# A minibinder against a Clostridium DUF2508 protein

The starting design is an 86-residue minibinder that lays two helices against its target, a DUF2508 domain-containing protein from Clostridium.

Target sequence: MDRKKIIEIILSQGKYSEEQKEIIKQLEESMLEWEAAKSCFQQVSDAKLIDFAIYREDQAKAKYVYFLSQAKAKGVTLDASYMIEELSSGSKW

Starting binder: SDPLGYAIKLIIKFETVAKRYAKKGEVSKEKGIALFLELIADLKILMVDYENNPGKYTEEEAMRLASEIYEKYMRKLEKAVEEAAQ

Co-folded model of the target and the binder:
């Protein structure tokens, strides 16, 4: 996927420490997990599977918020334009 | 006290609400996407302005402005849902 390739290029430029790179990767992983839960929700009609998709979404959201907090604590400068564009390009309807 | 994190939370909240309306057929997917992208653009402009102009906004004011943008697009979404129900 073009977005994942772009992330790898940004991480390879040496702007971030190895710890910061891991946090950025965990943020992306949690966003992908969140989109997977949303996609699962779109495909299911069974009420029990809908509940499972909501649970997975809540889990992915909690993980994302945790690593966002870690990024701030570890001095990762979060580019507003980049972070907000990632939410747009990662959205699946 | 983190305006960018707050704006990101608002974007996530809007996406969840709008996608649920679209899944229920209460608003078209196309309309929901259009409103989401407009919200994104407005919040991006605000957050870039906040980052590039230290001292222009307190953190509290930046978060209040983000909330106003969010509420503007929530009202538009709810109106679109009402119109689709007619």
């Amino acid at each position: 996927m073009d977005r994942k390739k772009i992330i790898e290029i940004i991480l390879s430029q040496g702007k971030y420490s190895e710890e910061q790179k891991e946090i950025i990767k965990q943020l992306e992983e949690s966003m992908l997990e969140w989109e997977a839960a949303k996609s699962c929700f779109q495909q299911v009609s069974d009420a029990k599977l809908i509940d499972f998709a909501i649970y997975r979404e809540d889990q992915a959201k909690a993980k994302y918020v945790y690593f966002l907090s870690q990024a701030k604590a570890k001095g990762v400068t979060l580019d507003a334009s980049y972070m907000i564009e990632e939410l747009s390009s990662g959205s699946k309807w | 006290s983190d305006p960018l994190g707050y704006a990101i939370k608002l974007i996530i909240k809007f996406e969840t609400v709008a996608k649920r309306y679209a899944k229920k057929g209460e608003v078209s997917k196309e309309k929901g996407i259009a409103l989401f992208l407009e919200l994104i653009a407005d919040l991006k402009i605000l957050m870039v302005d906040y980052e590039n102009n230290p001292g222009k906004y307190t953190e509290e004011e930046a978060m209040r402005l983000a909330s106003e943008i969010y509420e503007k697009y929530m009202r538009k979404l709810e109106k679109a849902v009402e119109e689709a129900a007619q």

Binder helix 1 runs from the target's Ala80 and Ile84, past Trp34 and Tyr64, to Phe41. Helix 2 follows the target from Ala80 to its terminal Trp93, which both helices touch. The structures and binding effects described here are computed, and it would take experiments to confirm them.

Each variant makes one change to the current lead, the best design so far, and is compared with it.

## Polar contacts in and before helix 1

What does K23R do in helix 1? Computed binding goes down. The binder's Lys23 rests against target Phe41 and hydrogen bonds to its backbone, whereas with arginine the model cannot place the binder reliably. The charge is the same, so the broader tip of arginine may be the difficulty, though there is no dependable structure to confirm it.

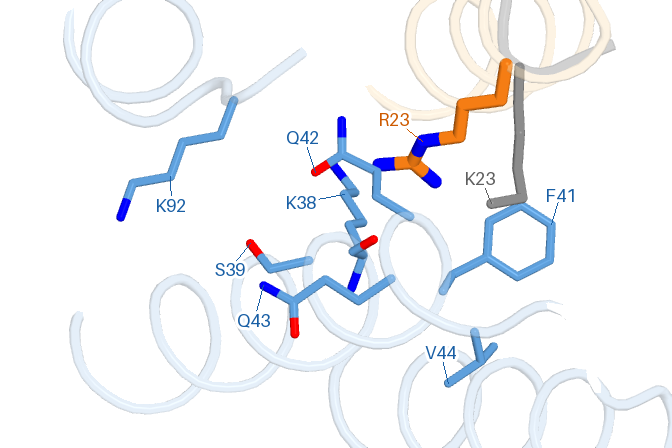
K23R is laid onto the earlier design's pose, with the old side chain in gray, the new one in orange and target residues including Phe41 and Val44 in blue. These views use one predicted model apiece and draw its polar contacts as dashes; a bond that most other predictions lack is treated as absent in the text.

How does D2L fare in the loop before helix 1? The predicted effect is negative. Binder Asp2 forms a salt bridge with target Lys72, and the leucine variant has no well-defined position on the target. Leucine cannot pair with a positive charge, which plausibly explains the loss.

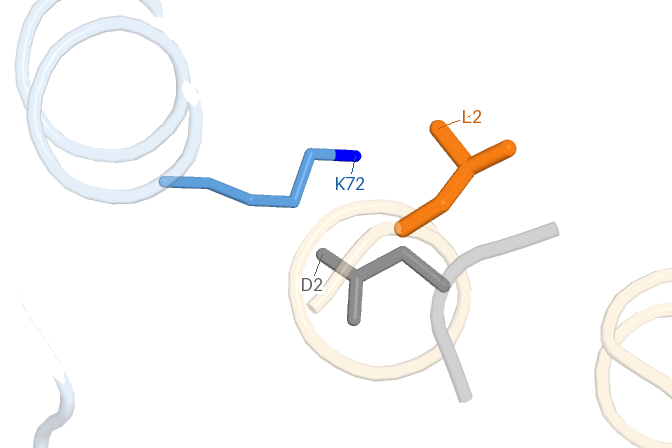
D2L is shown beside target Lys72.

What follows from E15L, midway along helix 1? The variant is less likely to bind, by the model, so the starting design remains the current lead. Binder Glu15 hydrogen bonds to target Ser91, which a leucine side chain cannot do. That may be the cost, but the new complex is too uncertain for its contacts to be read.

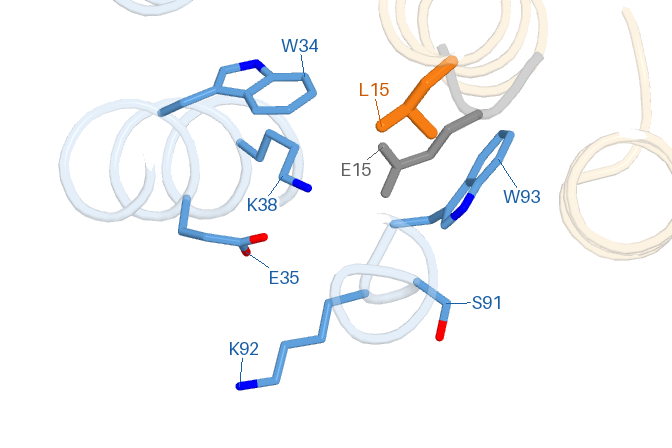
E15L appears with target residues including Trp34, Ser91 and Trp93.

## The hydrophobic face of helix 1

What happens when I12F puts a ring on this face? Computed binding goes up sharply, and this variant becomes the current lead. Binder Ile12 touches target Trp34 and Tyr64. Phe12 keeps both, reaches the target's Lys61, Val65 and Leu87, and makes a backbone hydrogen bond to Lys61. Farther along, binder Arg20 gains a salt bridge with target Asp51, while helix 2 gives up some packing. The larger side chain seems to fill space that isoleucine leaves open.

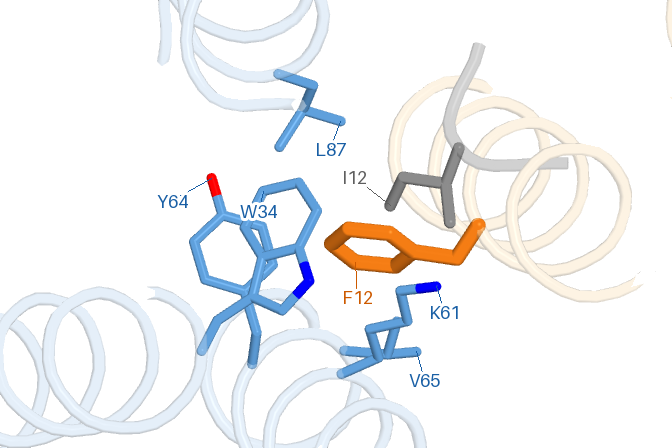
I12F is drawn among target Trp34, Lys61, Tyr64, Val65 and Leu87.

Does I8L, a swap between isomers, make a difference? The predicted effect is strongly negative. In the current lead, binder Ile8 lies against target Tyr64, Leu68 and Leu87. Leu8 keeps Leu87 but trades the others for Ile84, and binder Phe12 loses its backbone hydrogen bond to target Lys61. With size and hydrophobicity nearly unchanged, the position of the branch is the likely cause.

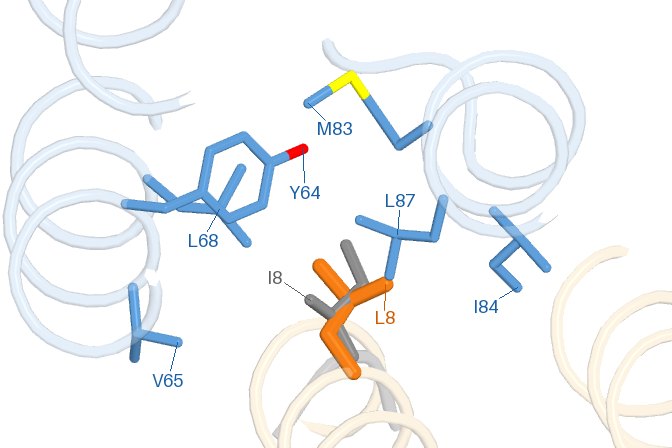
I8L is shown with target residues including Tyr64, Leu68, Ile84 and Leu87.

What about G5V, near the start of the helix? By the model, this variant is more likely to bind, and the change is carried forward. Binder Gly5 only grazes target Leu68, whereas Val5 sits against it, and binder Ile8 picks up target Met83. Valine probably helps by offering a nonpolar surface where glycine has no side chain.

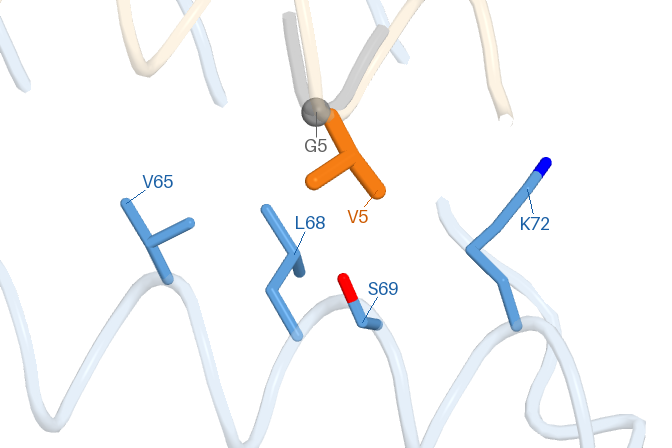
G5V appears beside target Val65, Leu68, Ser69 and Lys72.

How does F12M, a flexible chain in place of the ring, compare? Computed binding goes up, and the current lead now carries Val5 and Met12. Methionine retains the target's Trp34, Lys61, Tyr64 and Val65 but lets go of Leu87. Elsewhere, binder Leu4, Lys23 and Lys24 gain contacts with target Leu78, Val44 and Ile50, respectively. Methionine may combine more reach than isoleucine with more give than phenylalanine, letting both ends of the helix settle.

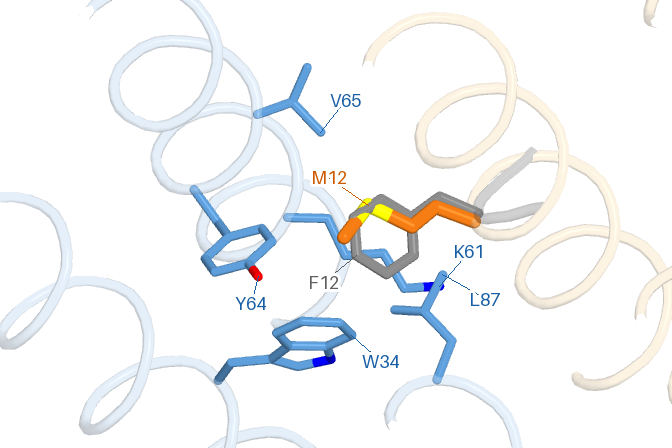
F12M is drawn with target Trp34, Lys61, Tyr64, Val65 and Leu87.

## Around the target's Trp93

What does F36H do in helix 2? Its predicted effect is negative. Binder Phe36 spans target Ser88, Ser91 and Trp93, and His36 keeps only Trp93. Binder Leu37 takes up Ser88, but binder Lys24 loses its salt bridge with target Asp51. A smaller, more polar ring appears to cover this surface less well.

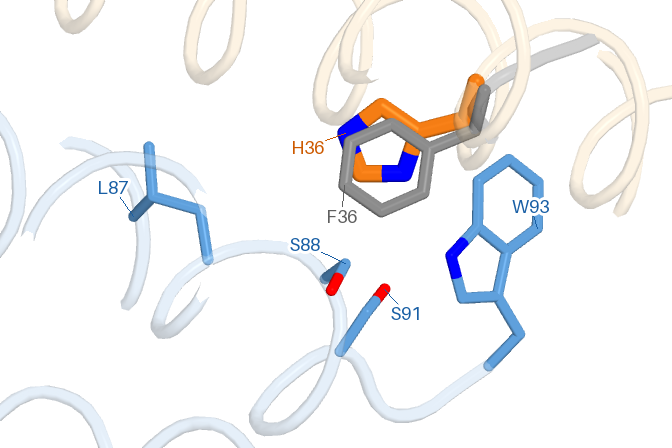
F36H is shown against target Leu87, Ser88, Ser91 and Trp93.

And K19M, on the neighbouring helix 1? The variant is far less likely to bind, by the model. Binder Lys19 lies against target Phe41 and Trp93, forms a salt bridge with Glu57 and hydrogen bonds to the backbone of Lys92. With methionine, no trustworthy arrangement of the complex emerges. Methionine resembles lysine's nonpolar stem but lacks its charged tip, which suggests that the tip matters.

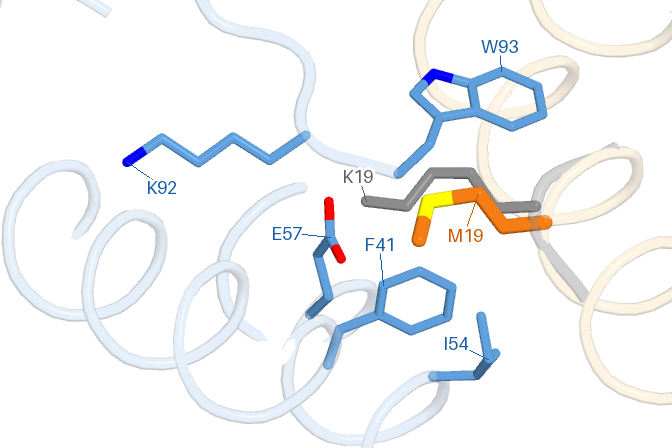
K19M is laid onto the earlier design's pose, near target Phe41, Glu57, Lys92 and Trp93.

Where does F36V leave the design? Computed binding goes down steeply. Like histidine, Val36 holds on to target Trp93 and loses Ser88 and Ser91. New salt bridges form along binder helix 1, but its Ile8, Ile11 and Met12 each lose some packing. Since valine is nonpolar, position 36 seems to need the breadth of phenylalanine as well as its hydrophobicity.

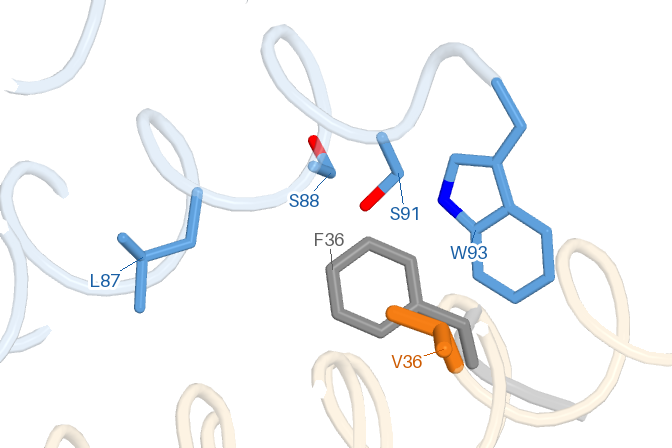
F36V appears with target Leu87, Ser88, Ser91 and Trp93.

## The target's surface from Leu68 to Ala80

What comes of V5A in helix 1? The predicted effect is large and negative. Binder Val5 touches target Leu68 and Ser69 in the current lead, while alanine reaches only Leu68. Contacts from other binder residues to the target's Leu78, Met83 and Ile50 also disappear. Alanine generally suits helices better than valine, so filling space looks more important here, in keeping with the result for glycine.

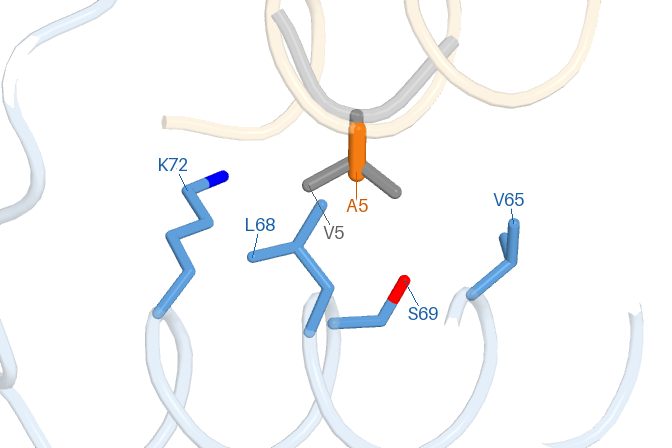
V5A is drawn beside target Val65, Leu68, Ser69 and Lys72.

How does the design respond to E51I in helix 2? It is less likely to bind, by the model. Binder Glu51 sits near the like charge of target Asp79, but it also rests on Ala80 and hydrogen bonds to that residue's backbone. Isoleucine hardly reaches Ala80, and binder Val48 parts from target Ser81. These losses apparently outweigh any relief from repulsion.

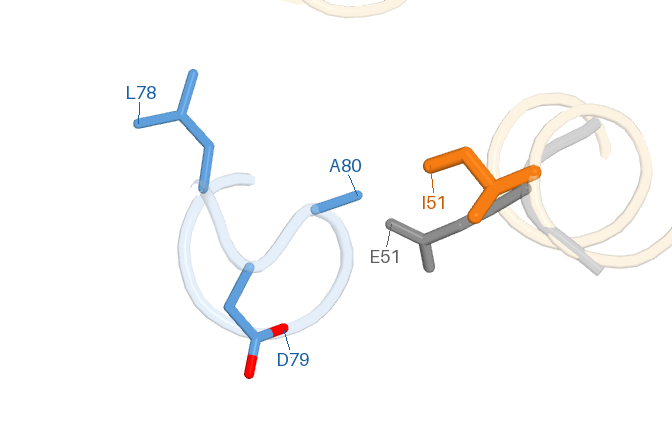
E51I is shown with target Leu78, Asp79 and Ala80.

What is the effect of D2Q in the binder's opening loop? Computed binding goes down. The salt bridge from Asp2 to target Lys72 is gone, Gln2 finds no lasting partner, and binder Ile8 loses target Met83. Polarity alone seems unable to replace the charge pair.

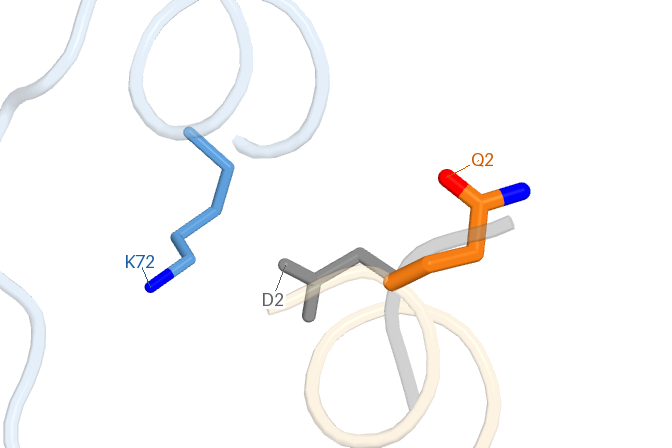
D2Q appears next to target Lys72.

And D2E, which is also acidic? The predicted effect is again negative. Despite its charge, Glu2 holds neither target Lys72 nor any other target residue consistently. Taken with leucine and glutamine, this suggests that the site suits aspartate's short length together with its charge.

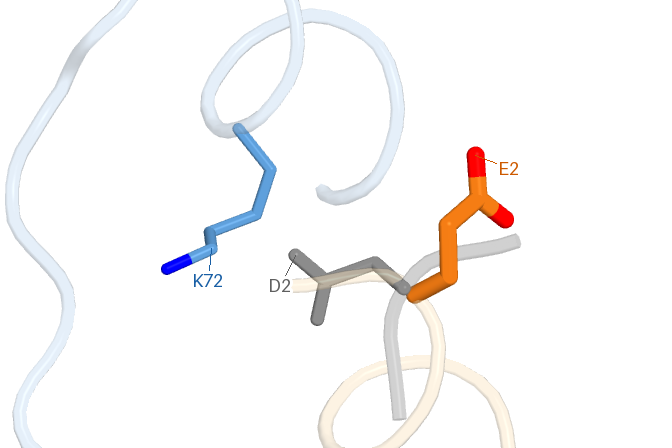
D2E is drawn with target Lys72.

## Charged positions in the middle of the helices

What does K44Y bring to helix 2? By the model, the variant is much less likely to bind. Binder Lys44 runs along target Ser81 and Ile84 and ends in a salt bridge with Glu85. The tyrosine variant cannot be placed with any certainty. The lost charge, the bulky ring or both could be responsible.

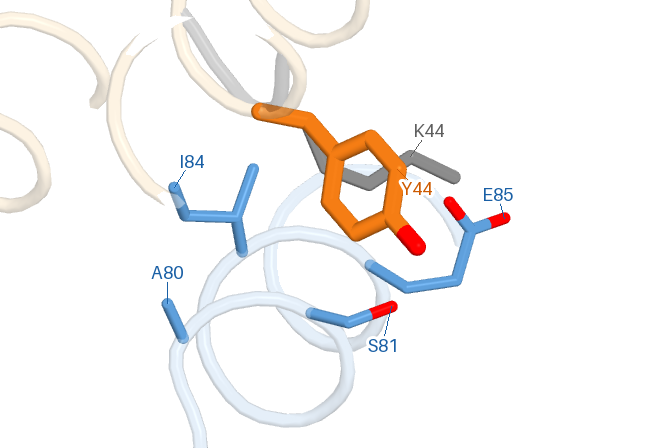
K44Y is laid onto the earlier design's pose, beside target Ala80, Ser81, Ile84 and Glu85.

How does E15Y play out in helix 1? Computed binding goes down by a wide margin. In the current lead, binder Glu15 pairs with target Lys61 and hydrogen bonds to Ser91, despite the nearby negative charge of Glu57. Tyr15 instead leans on the target's Trp34, Lys38 and Trp93, while binder Leu4, Val5 and Ile8 lose contacts. The new packing seems a poor substitute for the polar links.

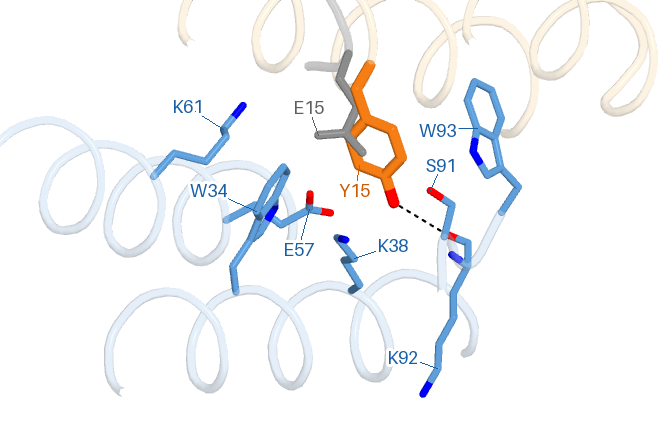
E15Y is shown among target residues including Trp34, Lys38, Lys61, Ser91 and Trp93.

What does E15L do now that Val5 and Met12 are present? The predicted effect is strongly negative. Glu15's links to target Lys61 and Ser91 vanish, Leu15 makes no stable contact, and the binder shifts on the target. Binder Met12 also loses its backbone hydrogen bond to Lys61. Together, the variants at position 15 suggest that glutamate helps hold helix 1 in place.

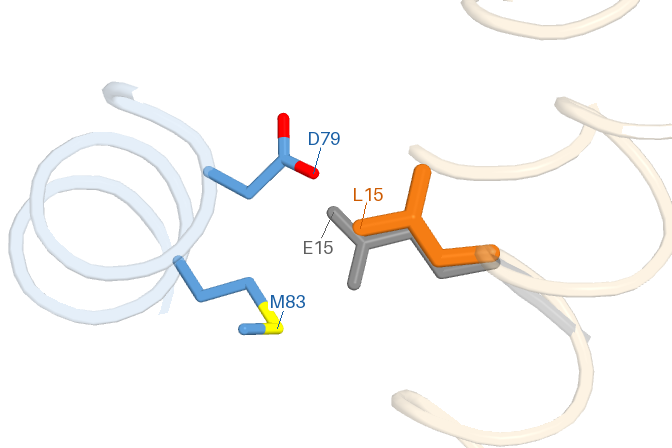
E15L is shown with the old binder laid onto the new pose, along with target Asp79 and Met83.

## The whole interface

The best design overall is the start with G5V/I12M, position 12 having passed through phenylalanine. By the model, it is far more likely to bind than the starting design, and its interface is predicted with confidence.

Final binder: SDPLVYAIKLIMKFETVAKRYAKKGEVSKEKGIALFLELIADLKILMVDYENNPGKYTEEEAMRLASEIYEKYMRKLEKAVEEAAQ

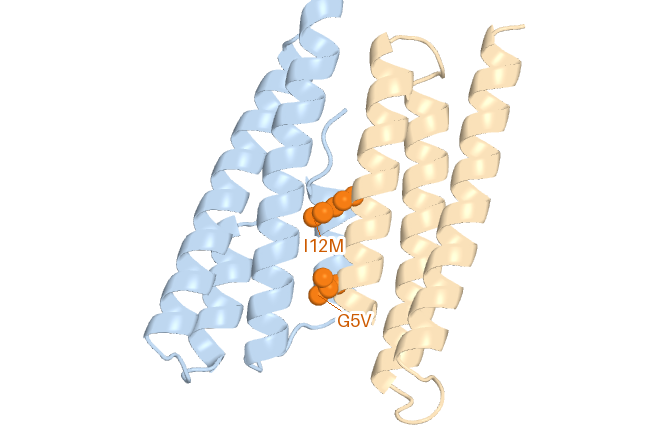
The final complex has the target in pale blue and the binder in pale orange, with the changed side chains, Val5 and Met12, as orange spheres.

The predictions favor closely fitted nonpolar side chains on binder helix 1. These are valine at position 5 against target Leu68, isoleucine at 8 near Leu87, and a long side chain at 12 among Trp34, Tyr64 and Val65, with methionine ahead of phenylalanine. On helix 2, they favor phenylalanine at 36 across the target's Ser88, Ser91 and Trp93.

Around this packing, they favor specific polar partners. Binder Asp2, Glu15, Lys19 and Lys44 pair with target Lys72, Lys61, Glu57 and Glu85, respectively, while binder Lys23 and Glu51 hydrogen bond to the target's backbone.

The predictions argue against shrinking positions 5 or 36 and against trading those polar links for hydrophobic side chains. They also warn against treating similar residues as interchangeable, since K23R, I8L and D2E all lower computed binding.